Nanobody mutations against a Stenotrophomonas XVIPCD domain-containing protein

The target was the X-Tfes XVIPCD domain-containing protein from Stenotrophomonas.

Target sequence: MMDQVSRGVASLDAAHGRTPDETSERMCGSLFCLAKENGLSRVDHVLLSQANEQGHAGTNVFVVQGDPSDPAHLRASMPTAVAAQTPVSESMEQAQQISQSQQQVAVQEQSQVQEQQAVVQRMG

Starting nanobody, numbered sequentially along the chain: QVQLQESGGGLVQPGGSLRLSCAASGTTYAFLGAGWYRQAPGKERELVASIGLFGNTKYAESVEGRFTISRDNVKNTLYLQMNSLKPEDTAMYYCRDRVFGSWGQGTQVTVSS

Backbone model:
Amino acid sequence: MMDQVSRGVASLDAAHGRTPDETSERMCGSLFCLAKENGLSRVDHVLLSQANEQGHAGTNVFVVQGDPSDPAHLRASMPTAVAAQTPVSESMEQAQQISQSQQQVAVQEQSQVQEQQAVVQRMG
Amino acid sequence: QVQLQESGGGLVQPGGSLRLSCAASGTTYAFLGAGWYRQAPGKERELVASIGLFGNTKYAESVEGRFTISRDNVKNTLYLQMNSLKPEDTAMYYCRDRVFGSWGQGTQVTVSS
């Protein structure tokens, strides 16, 4: 997933005449964390918001799983300024915590299924 | 805490090759920015090779064309392939994770005929 995020961020940099730098690295960390928080398993696109009457283009940045034209696609966004300013180490520590919490929930659910199966076996 | 452990050092003849490995624990997201450093006796620690989050690499002039830095995000491991080794490459080699600020304890490389 990080490889996909970094390619998307590099594509945004190239589209704006930039080479990747420390800000781009912070974007990668932030967007990786955003994707994990929102249940994405892959990142197919990294996109900036379009300009509207209330804001300039690029106010928010998006991670997308799937084709954006598909109603079943997954996406999440965050303010671009926040993504650009959050240290990579902070983003990766948060991503580690999310992964650990997801693993603990999965273990708890598996234990509950095993208890239900054991009860059914004793009744039968 | 992120912990780093180097391996693969040793004694080798001039012209030989070694591959150093650095394994990380305490995180699954090691080596997003990373490097290998070396320190010979009586000298300052110097950067040998680095790799950034985007895969961009940099090498000290003295090793360019002979050494290759790489990483494996599945194995959570950083590598340094060292070819055409010279006596001047003799040093303690350290890996570093730039994101977490962690250092390994070092592995000795000695190039001697």

Nothing was measured in a lab: all structures were computed, and each effect was judged from the predicted interface.

1. The mutation p.Thr27His, in the binder's CDR1, gave a predicted gain. Threonine had hydrogen-bonded to the target's Gln96. Histidine kept a bond to Gln96, added one to Glu93, and rested against Met92 and Gln96, while the binder's Phe100 came into contact with target Ser89 and Glu93. A ring with both a flat face and polar nitrogens plausibly suited this partly polar helical surface. His27 was carried forward.

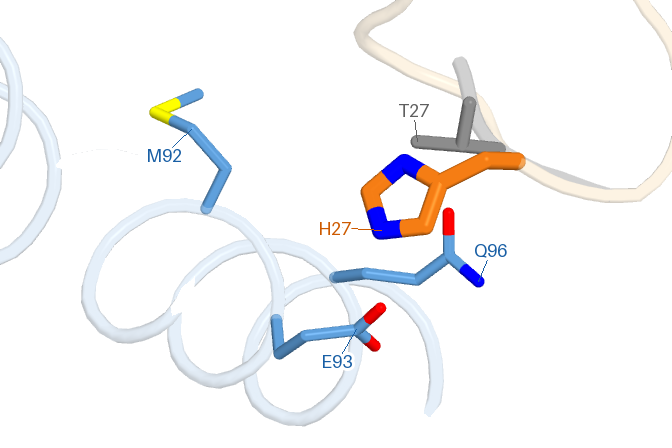
Close-up of p.Thr27His with target Met92, Glu93 and Gln96, showing the old side chain in gray, the new one in orange and target residues in blue. Each close-up shows one of several predicted models, with close polar atoms joined by dashes; only those that persist from model to model count as bonds in the text.

2. Combining p.Tyr29Val in CDR1 with p.Arg98Tyr in CDR3 made the modelled interaction much weaker than that of the best design so far. Tyr29 had lain against the target's Phe32, Met92, Ala95 and Gln96 and hydrogen-bonded to Ser99, and Arg98 had formed a salt bridge with target Glu25. The mutant could not be placed reliably on the target. It lacked both a ring at 29 and a charge at 98, so their effects could not be separated.

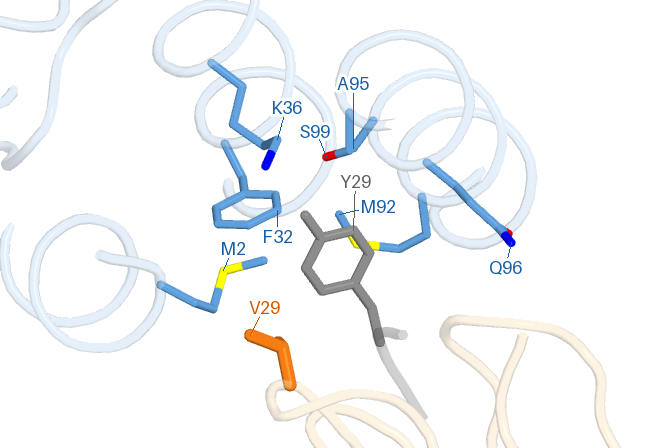
Close-up of p.Tyr29Val with target residues including Phe32, Met92, Gln96 and Ser99.

3. With p.Val99Met in CDR3, the mutant was expected to be a much weaker binder. Valine had sat against the target's Val88 and Ser89. The longer, more flexible methionine kept Val88 but traded Ser89 for Glu25. That modest exchange did not explain so large a loss, and Val99 stayed.

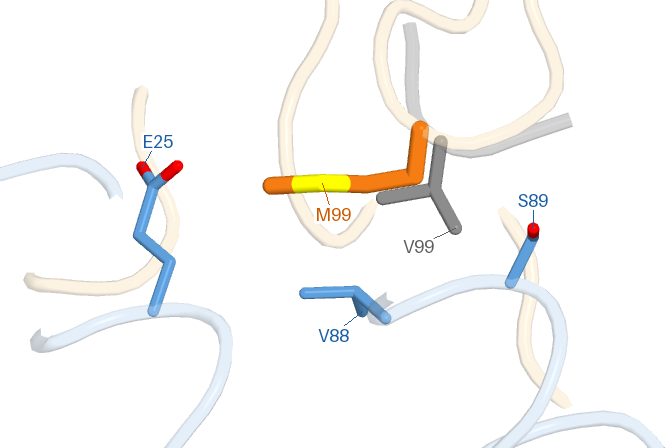
Close-up of p.Val99Met with target Glu25, Val88 and Ser89.

4. The modelled interaction got stronger with p.Thr28Gln in CDR1. Threonine had hydrogen-bonded to the target's Gln96 through both backbone and side chain, whereas glutamine kept only the backbone bond. The binder's neighbouring Tyr29 gained contact with target Lys36. The side-chain bond was evidently dispensable, and the benefit may have come from a subtle resettling of the loop. Gln28 joined His27 in the best design so far.

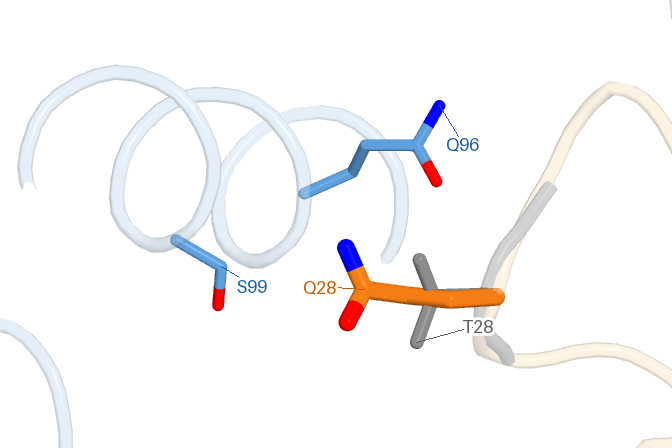
Close-up of p.Thr28Gln with target Gln96 and Ser99.

5. The paired CDR1 mutations p.Tyr29Trp and p.Leu32Lys produced a large predicted loss. Tyr29 had occupied the patch around the target's Phe32 and Met92, and the binder's Leu32 had touched target Met2 and Met92. No dependable arrangement of the complex emerged. Tryptophan may have been too bulky, or lysine's charge unwelcome beside the methionines, but this mutant could not distinguish the two.

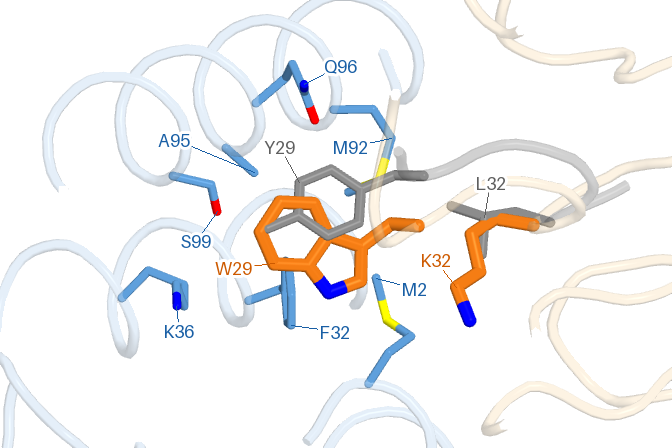
Close-up of p.Tyr29Trp and p.Leu32Lys with target residues including Met2, Phe32, Met92 and Ser99.

6. Tried again, now with Gln28 present, p.Val99Met left the modelled interaction about unchanged. As before, methionine retained the target's Val88 and reached Glu25 in place of Ser89. The same contact exchange had accompanied a large loss in mutant 3, suggesting that the effect depended on the rest of the binder or on variability in the prediction. The mutation was not adopted here.

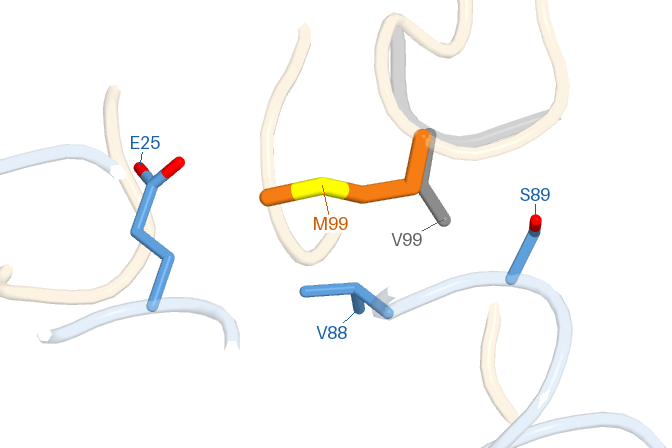
Close-up of p.Val99Met beside target Glu25, Val88 and Ser89.

7. On its own, p.Tyr29Ala in CDR1 caused a large predicted loss, and the binder's position became uncertain. Alanine's methyl group could hardly cover the surface tyrosine had spanned, across target Phe32, Lys36, Met92, Ala95 and Gln96, nor bond to Ser99. This single mutation pointed to Tyr29 as an anchor.

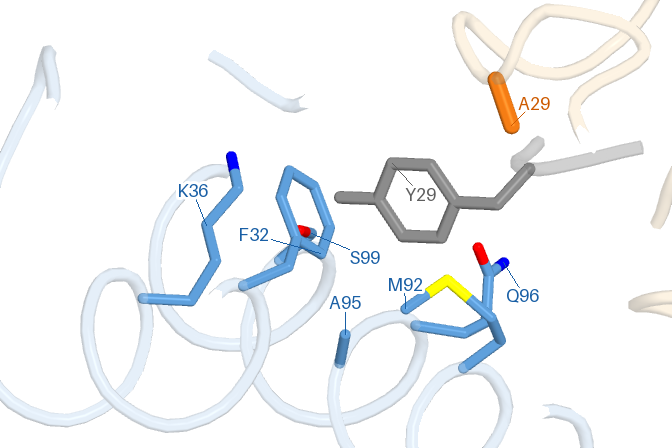
Close-up of p.Tyr29Ala with target Phe32, Lys36, Met92, Ala95, Gln96 and Ser99.

8. The p.Tyr29Leu mutant was expected to be a far weaker binder than the best design so far. Leucine offered a sizeable nonpolar side chain for the target's Phe32 and Met92, yet no trustworthy binding geometry was found. Hydrophobicity alone seemed insufficient, perhaps because a branched chain lacks tyrosine's flat face and its reach toward target Ser99.

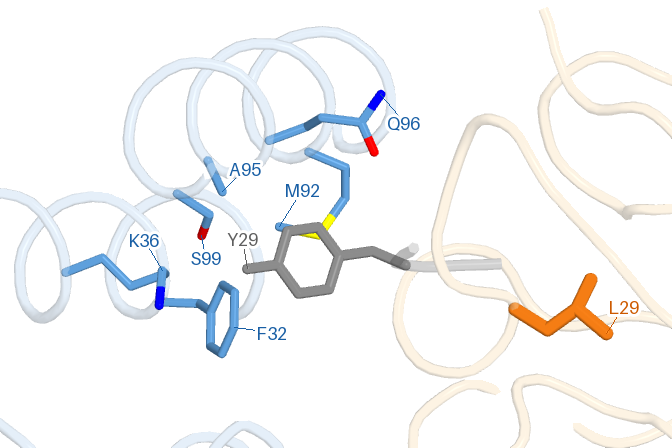
Close-up of p.Tyr29Leu, laid onto the earlier design's pose, with target residues including Phe32, Met92 and Ser99.

9. Removing just the hydroxyl, with p.Tyr29Phe, made the modelled interaction weaker. Phenylalanine preserved the ring's contacts with target Phe32, Lys36, Met92, Ala95 and Gln96 but lost the hydrogen bond to Ser99. The loss was smaller than with alanine or leucine, which suggested a division of labour: the ring seated the loop, and the hydroxyl added a useful polar bond. Tyr29 was retained.

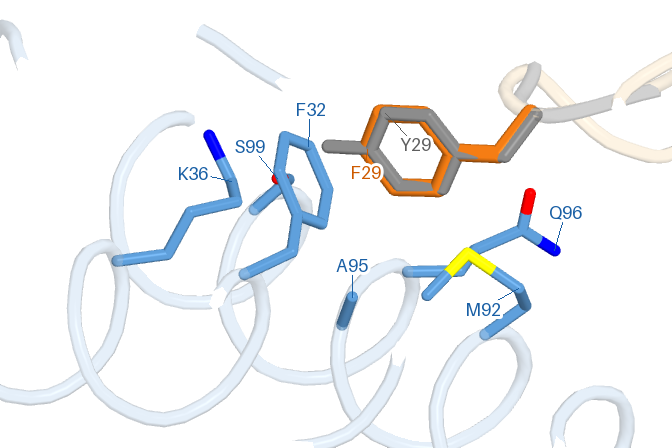
Close-up of p.Tyr29Phe with target Phe32, Lys36, Met92, Ala95, Gln96 and Ser99.

10. Together, p.Gly52Thr in CDR2 and p.Val99Met in CDR3 yielded a predicted gain. Glycine had made no consistent target contact, and threonine only grazed the target's Glu25. Met99 again met Glu25 and Val88. Elsewhere, the binder's Leu53 gained a backbone hydrogen bond to Glu25, and Tyr29 lost contact with target Lys36.

Since p.Val99Met alone had been neutral in this background, Thr52 probably made the difference, perhaps by restricting a flexible backbone so that Leu53 could bond. It was never tested alone, however, and may have needed Met99. Both were carried forward.

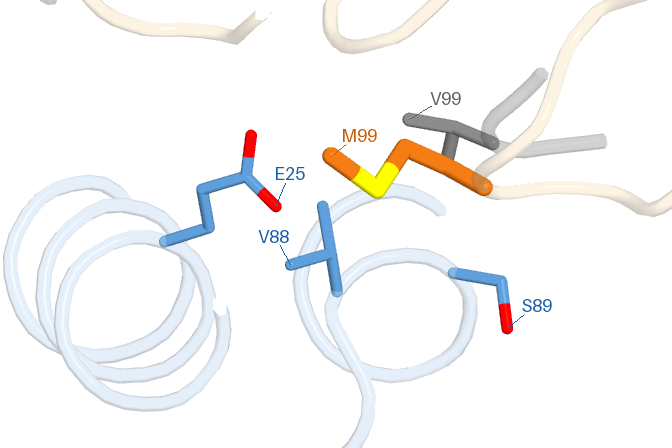
Close-up of p.Val99Met with target residues Glu25, Val88 and Ser89.

11. A large predicted loss followed p.Phe54Met in CDR2. Phenylalanine had nestled among the target's helical Ser6, Val9, Ala10, Ser24, Glu25 and Cys28 and the loop residue Pro20. Methionine kept these except Ser6, but the binder also lost the Leu53 backbone bond and the Arg98 salt bridge, both to Glu25.

The binder's Leu53 and Met99 picked up target Val88 and Ser89, respectively, and His27 swapped its close contact with Glu93 for a hydrogen bond, without making up the loss. These scattered changes suggested that the rigid ring helped position the whole binder.

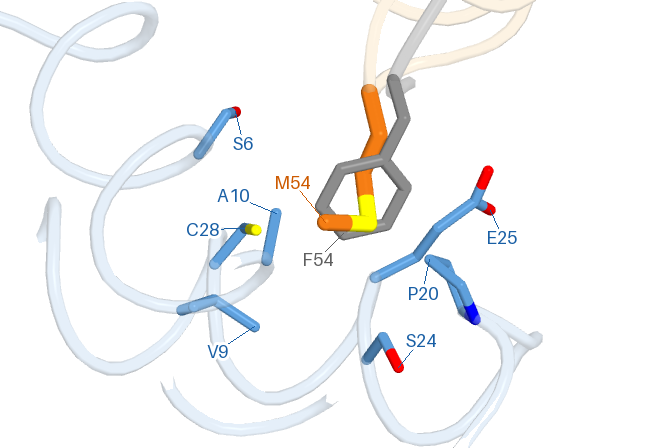
Close-up of p.Phe54Met with target Ser6, Val9, Ala10, Pro20, Ser24, Glu25 and Cys28.

12. The modelled interaction also got far weaker with p.Phe54Val, and the binder no longer settled convincingly on the target. Valine was nonpolar but probably too short to fill the site between target Val9, Pro20 and Cys28. Together with the methionine result, this implied a need for phenylalanine's size and shape.

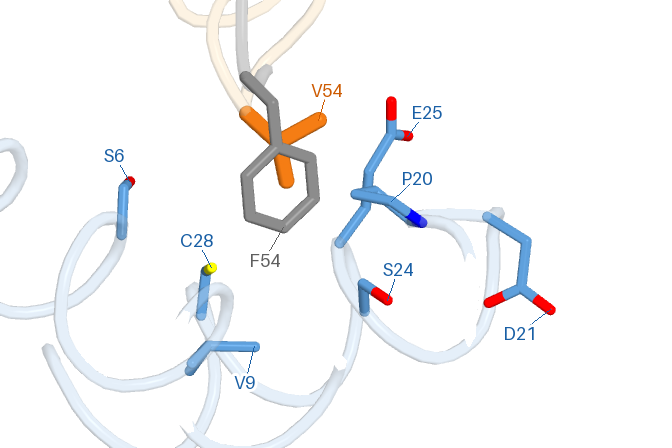
Close-up of p.Phe54Val with target residues including Val9, Pro20, Ser24 and Cys28.

13. Back in CDR1, p.Tyr29Thr led to a large predicted loss, with no credible placement of the binder. Threonine has a hydroxyl, but holds it close to the backbone. It presumably could neither reach the target's Ser99 nor replace the ring against Phe32 and Met92.

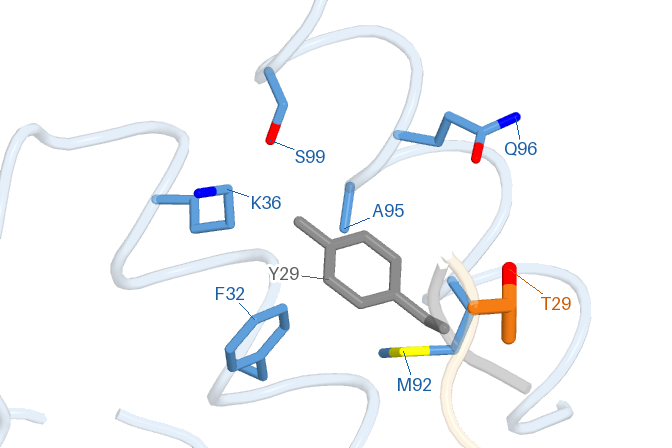
Close-up of p.Tyr29Thr, laid onto the earlier design's pose, with target residues including Phe32, Met92 and Ser99.

14. Introducing p.Met99Ser into CDR3 gave a mutant expected to be a much weaker binder. Methionine had leaned on the target's Glu25 and Val88, whereas serine only brushed Val88 and Ser89. Valine and methionine had both supplied nonpolar bulk beside Val88, which the small, polar serine apparently could not replace.

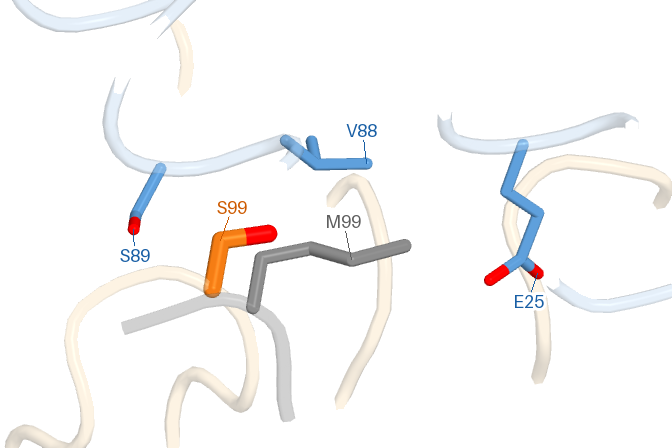
Close-up of p.Met99Ser with target Glu25, Val88 and Ser89.

15. With p.His27Tyr in CDR1, the modelled interaction became much weaker. Histidine had been lying against the target's Met92, Glu93 and Gln96, but the tyrosine mutant's location on the target was unresolved. Since both threonine and histidine had been accommodated, the longer ring may have crowded this helical surface.

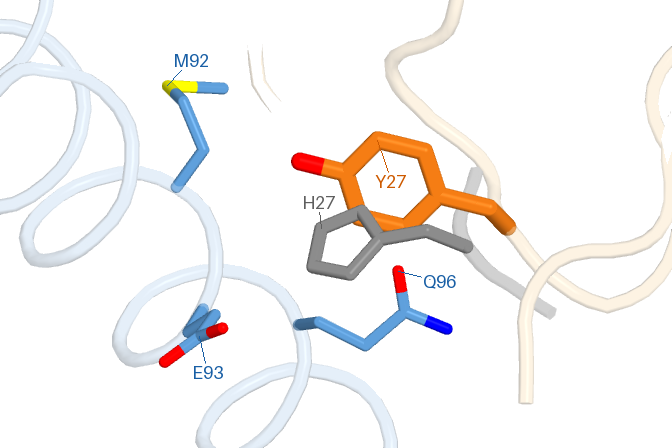
Close-up of p.His27Tyr with target Met92, Glu93 and Gln96.

16. The CDR3 mutation p.Arg98Asn brought a large predicted loss. In the best design so far, arginine formed salt bridges with the target's Glu22 as well as Glu25. Asparagine made no lasting target contact, probably because it had neither the length nor the positive charge to engage this acidic patch.

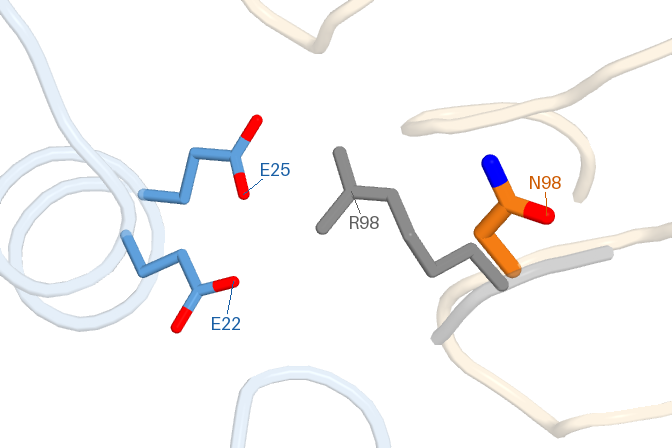
Close-up of p.Arg98Asn with target Glu22 and Glu25.

17. Carrying p.Leu32Ile in CDR1 and p.Phe54Asn in CDR2, this mutant was expected to be a far weaker binder. Leu32 had touched the target's Met92, and Phe54 had filled the site around Val9, Pro20 and Cys28. The new complex could not be modelled with confidence. Earlier results made the missing ring a likely cause, although the effect of isoleucine was not isolated.

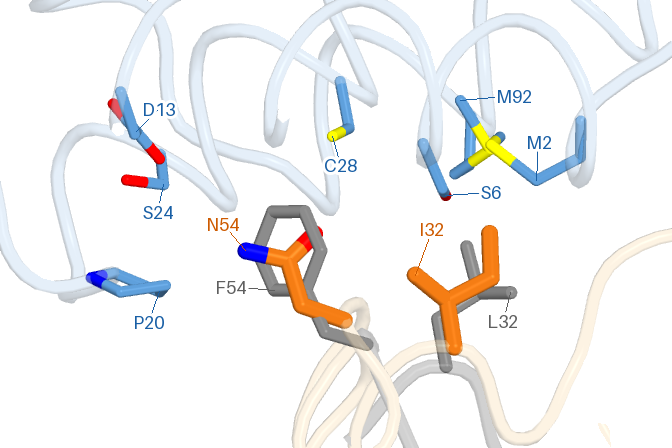
Close-up of p.Phe54Asn and p.Leu32Ile with target residues including Met2, Ser6, Pro20, Cys28 and Met92.

18. For p.Arg98Gln, the result was a predicted loss, milder than with asparagine. Glutamine likewise gave up the salt bridges to target Glu22 and Glu25 and found no stable contact instead. The contacts did not explain why it cost less, but both neutral amides pointed to the value of arginine's charge and reach. Arg98 stayed.

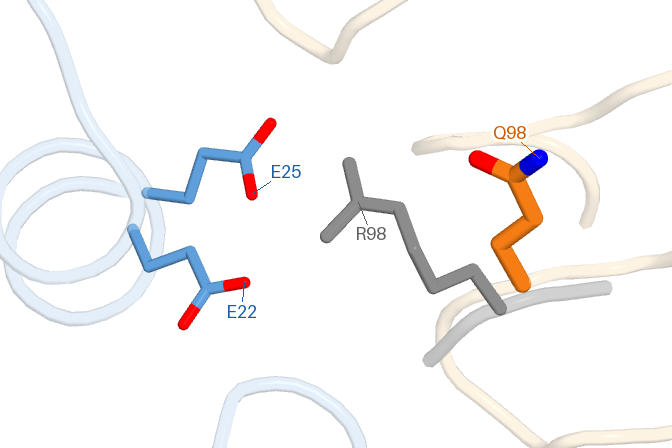
Close-up of p.Arg98Gln with target Glu22 and Glu25.

The best design overall was mutant 10, carrying p.Thr27His, p.Thr28Gln, p.Gly52Thr and p.Val99Met. Its interface was modelled with confidence, and it was expected to be a much stronger binder than the starting nanobody.

Final sequence: QVQLQESGGGLVQPGGSLRLSCAASGHQYAFLGAGWYRQAPGKERELVASITLFGNTKYAESVEGRFTISRDNVKNTLYLQMNSLKPEDTAMYYCRDRMFGSWGQGTQVTVSS

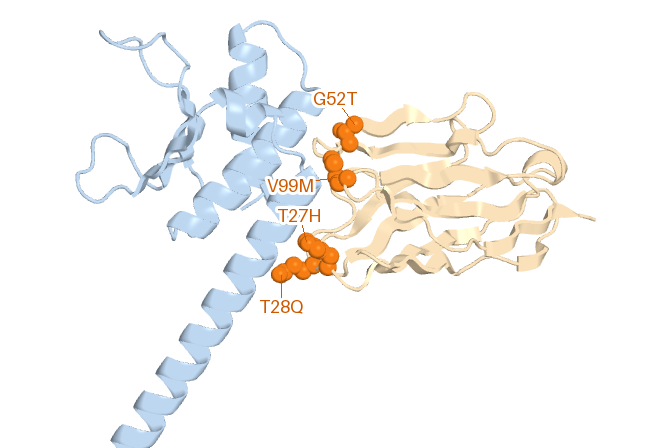
The whole final complex, with the target in pale blue, the binder in pale orange and side chains that differ from the start as orange spheres.

Against this target, the predictions favored two aromatic anchors and a positive charge on the binder. Position 29 needed tyrosine, with its ring against target Phe32, Met92, Ala95 and Gln96 and its hydroxyl bonded to Ser99. Position 54 did best with phenylalanine, in the site lined by target Val9, Ala10, Pro20 and Cys28. Position 98 did best with arginine, facing target Glu22 and Glu25.

Around these, they favored a compact polar ring, histidine, at binder position 27, glutamine at 28 with its backbone bonded to target Gln96, and nonpolar bulk at 99 beside target Val88. Met99 was favored only together with Thr52, a pairing that came with a backbone bond from the binder's Leu53 to target Glu25. The binder's Leu32 and Phe100 added contact around target Ser89, Met92 and Glu93, though neither was mutated alone.

The changes to avoid, according to the predictions, were replacing either aromatic anchor with a non-aromatic side chain, removing the Tyr29 hydroxyl, neutralizing position 98, enlarging position 27 to tyrosine, and shrinking position 99 to serine.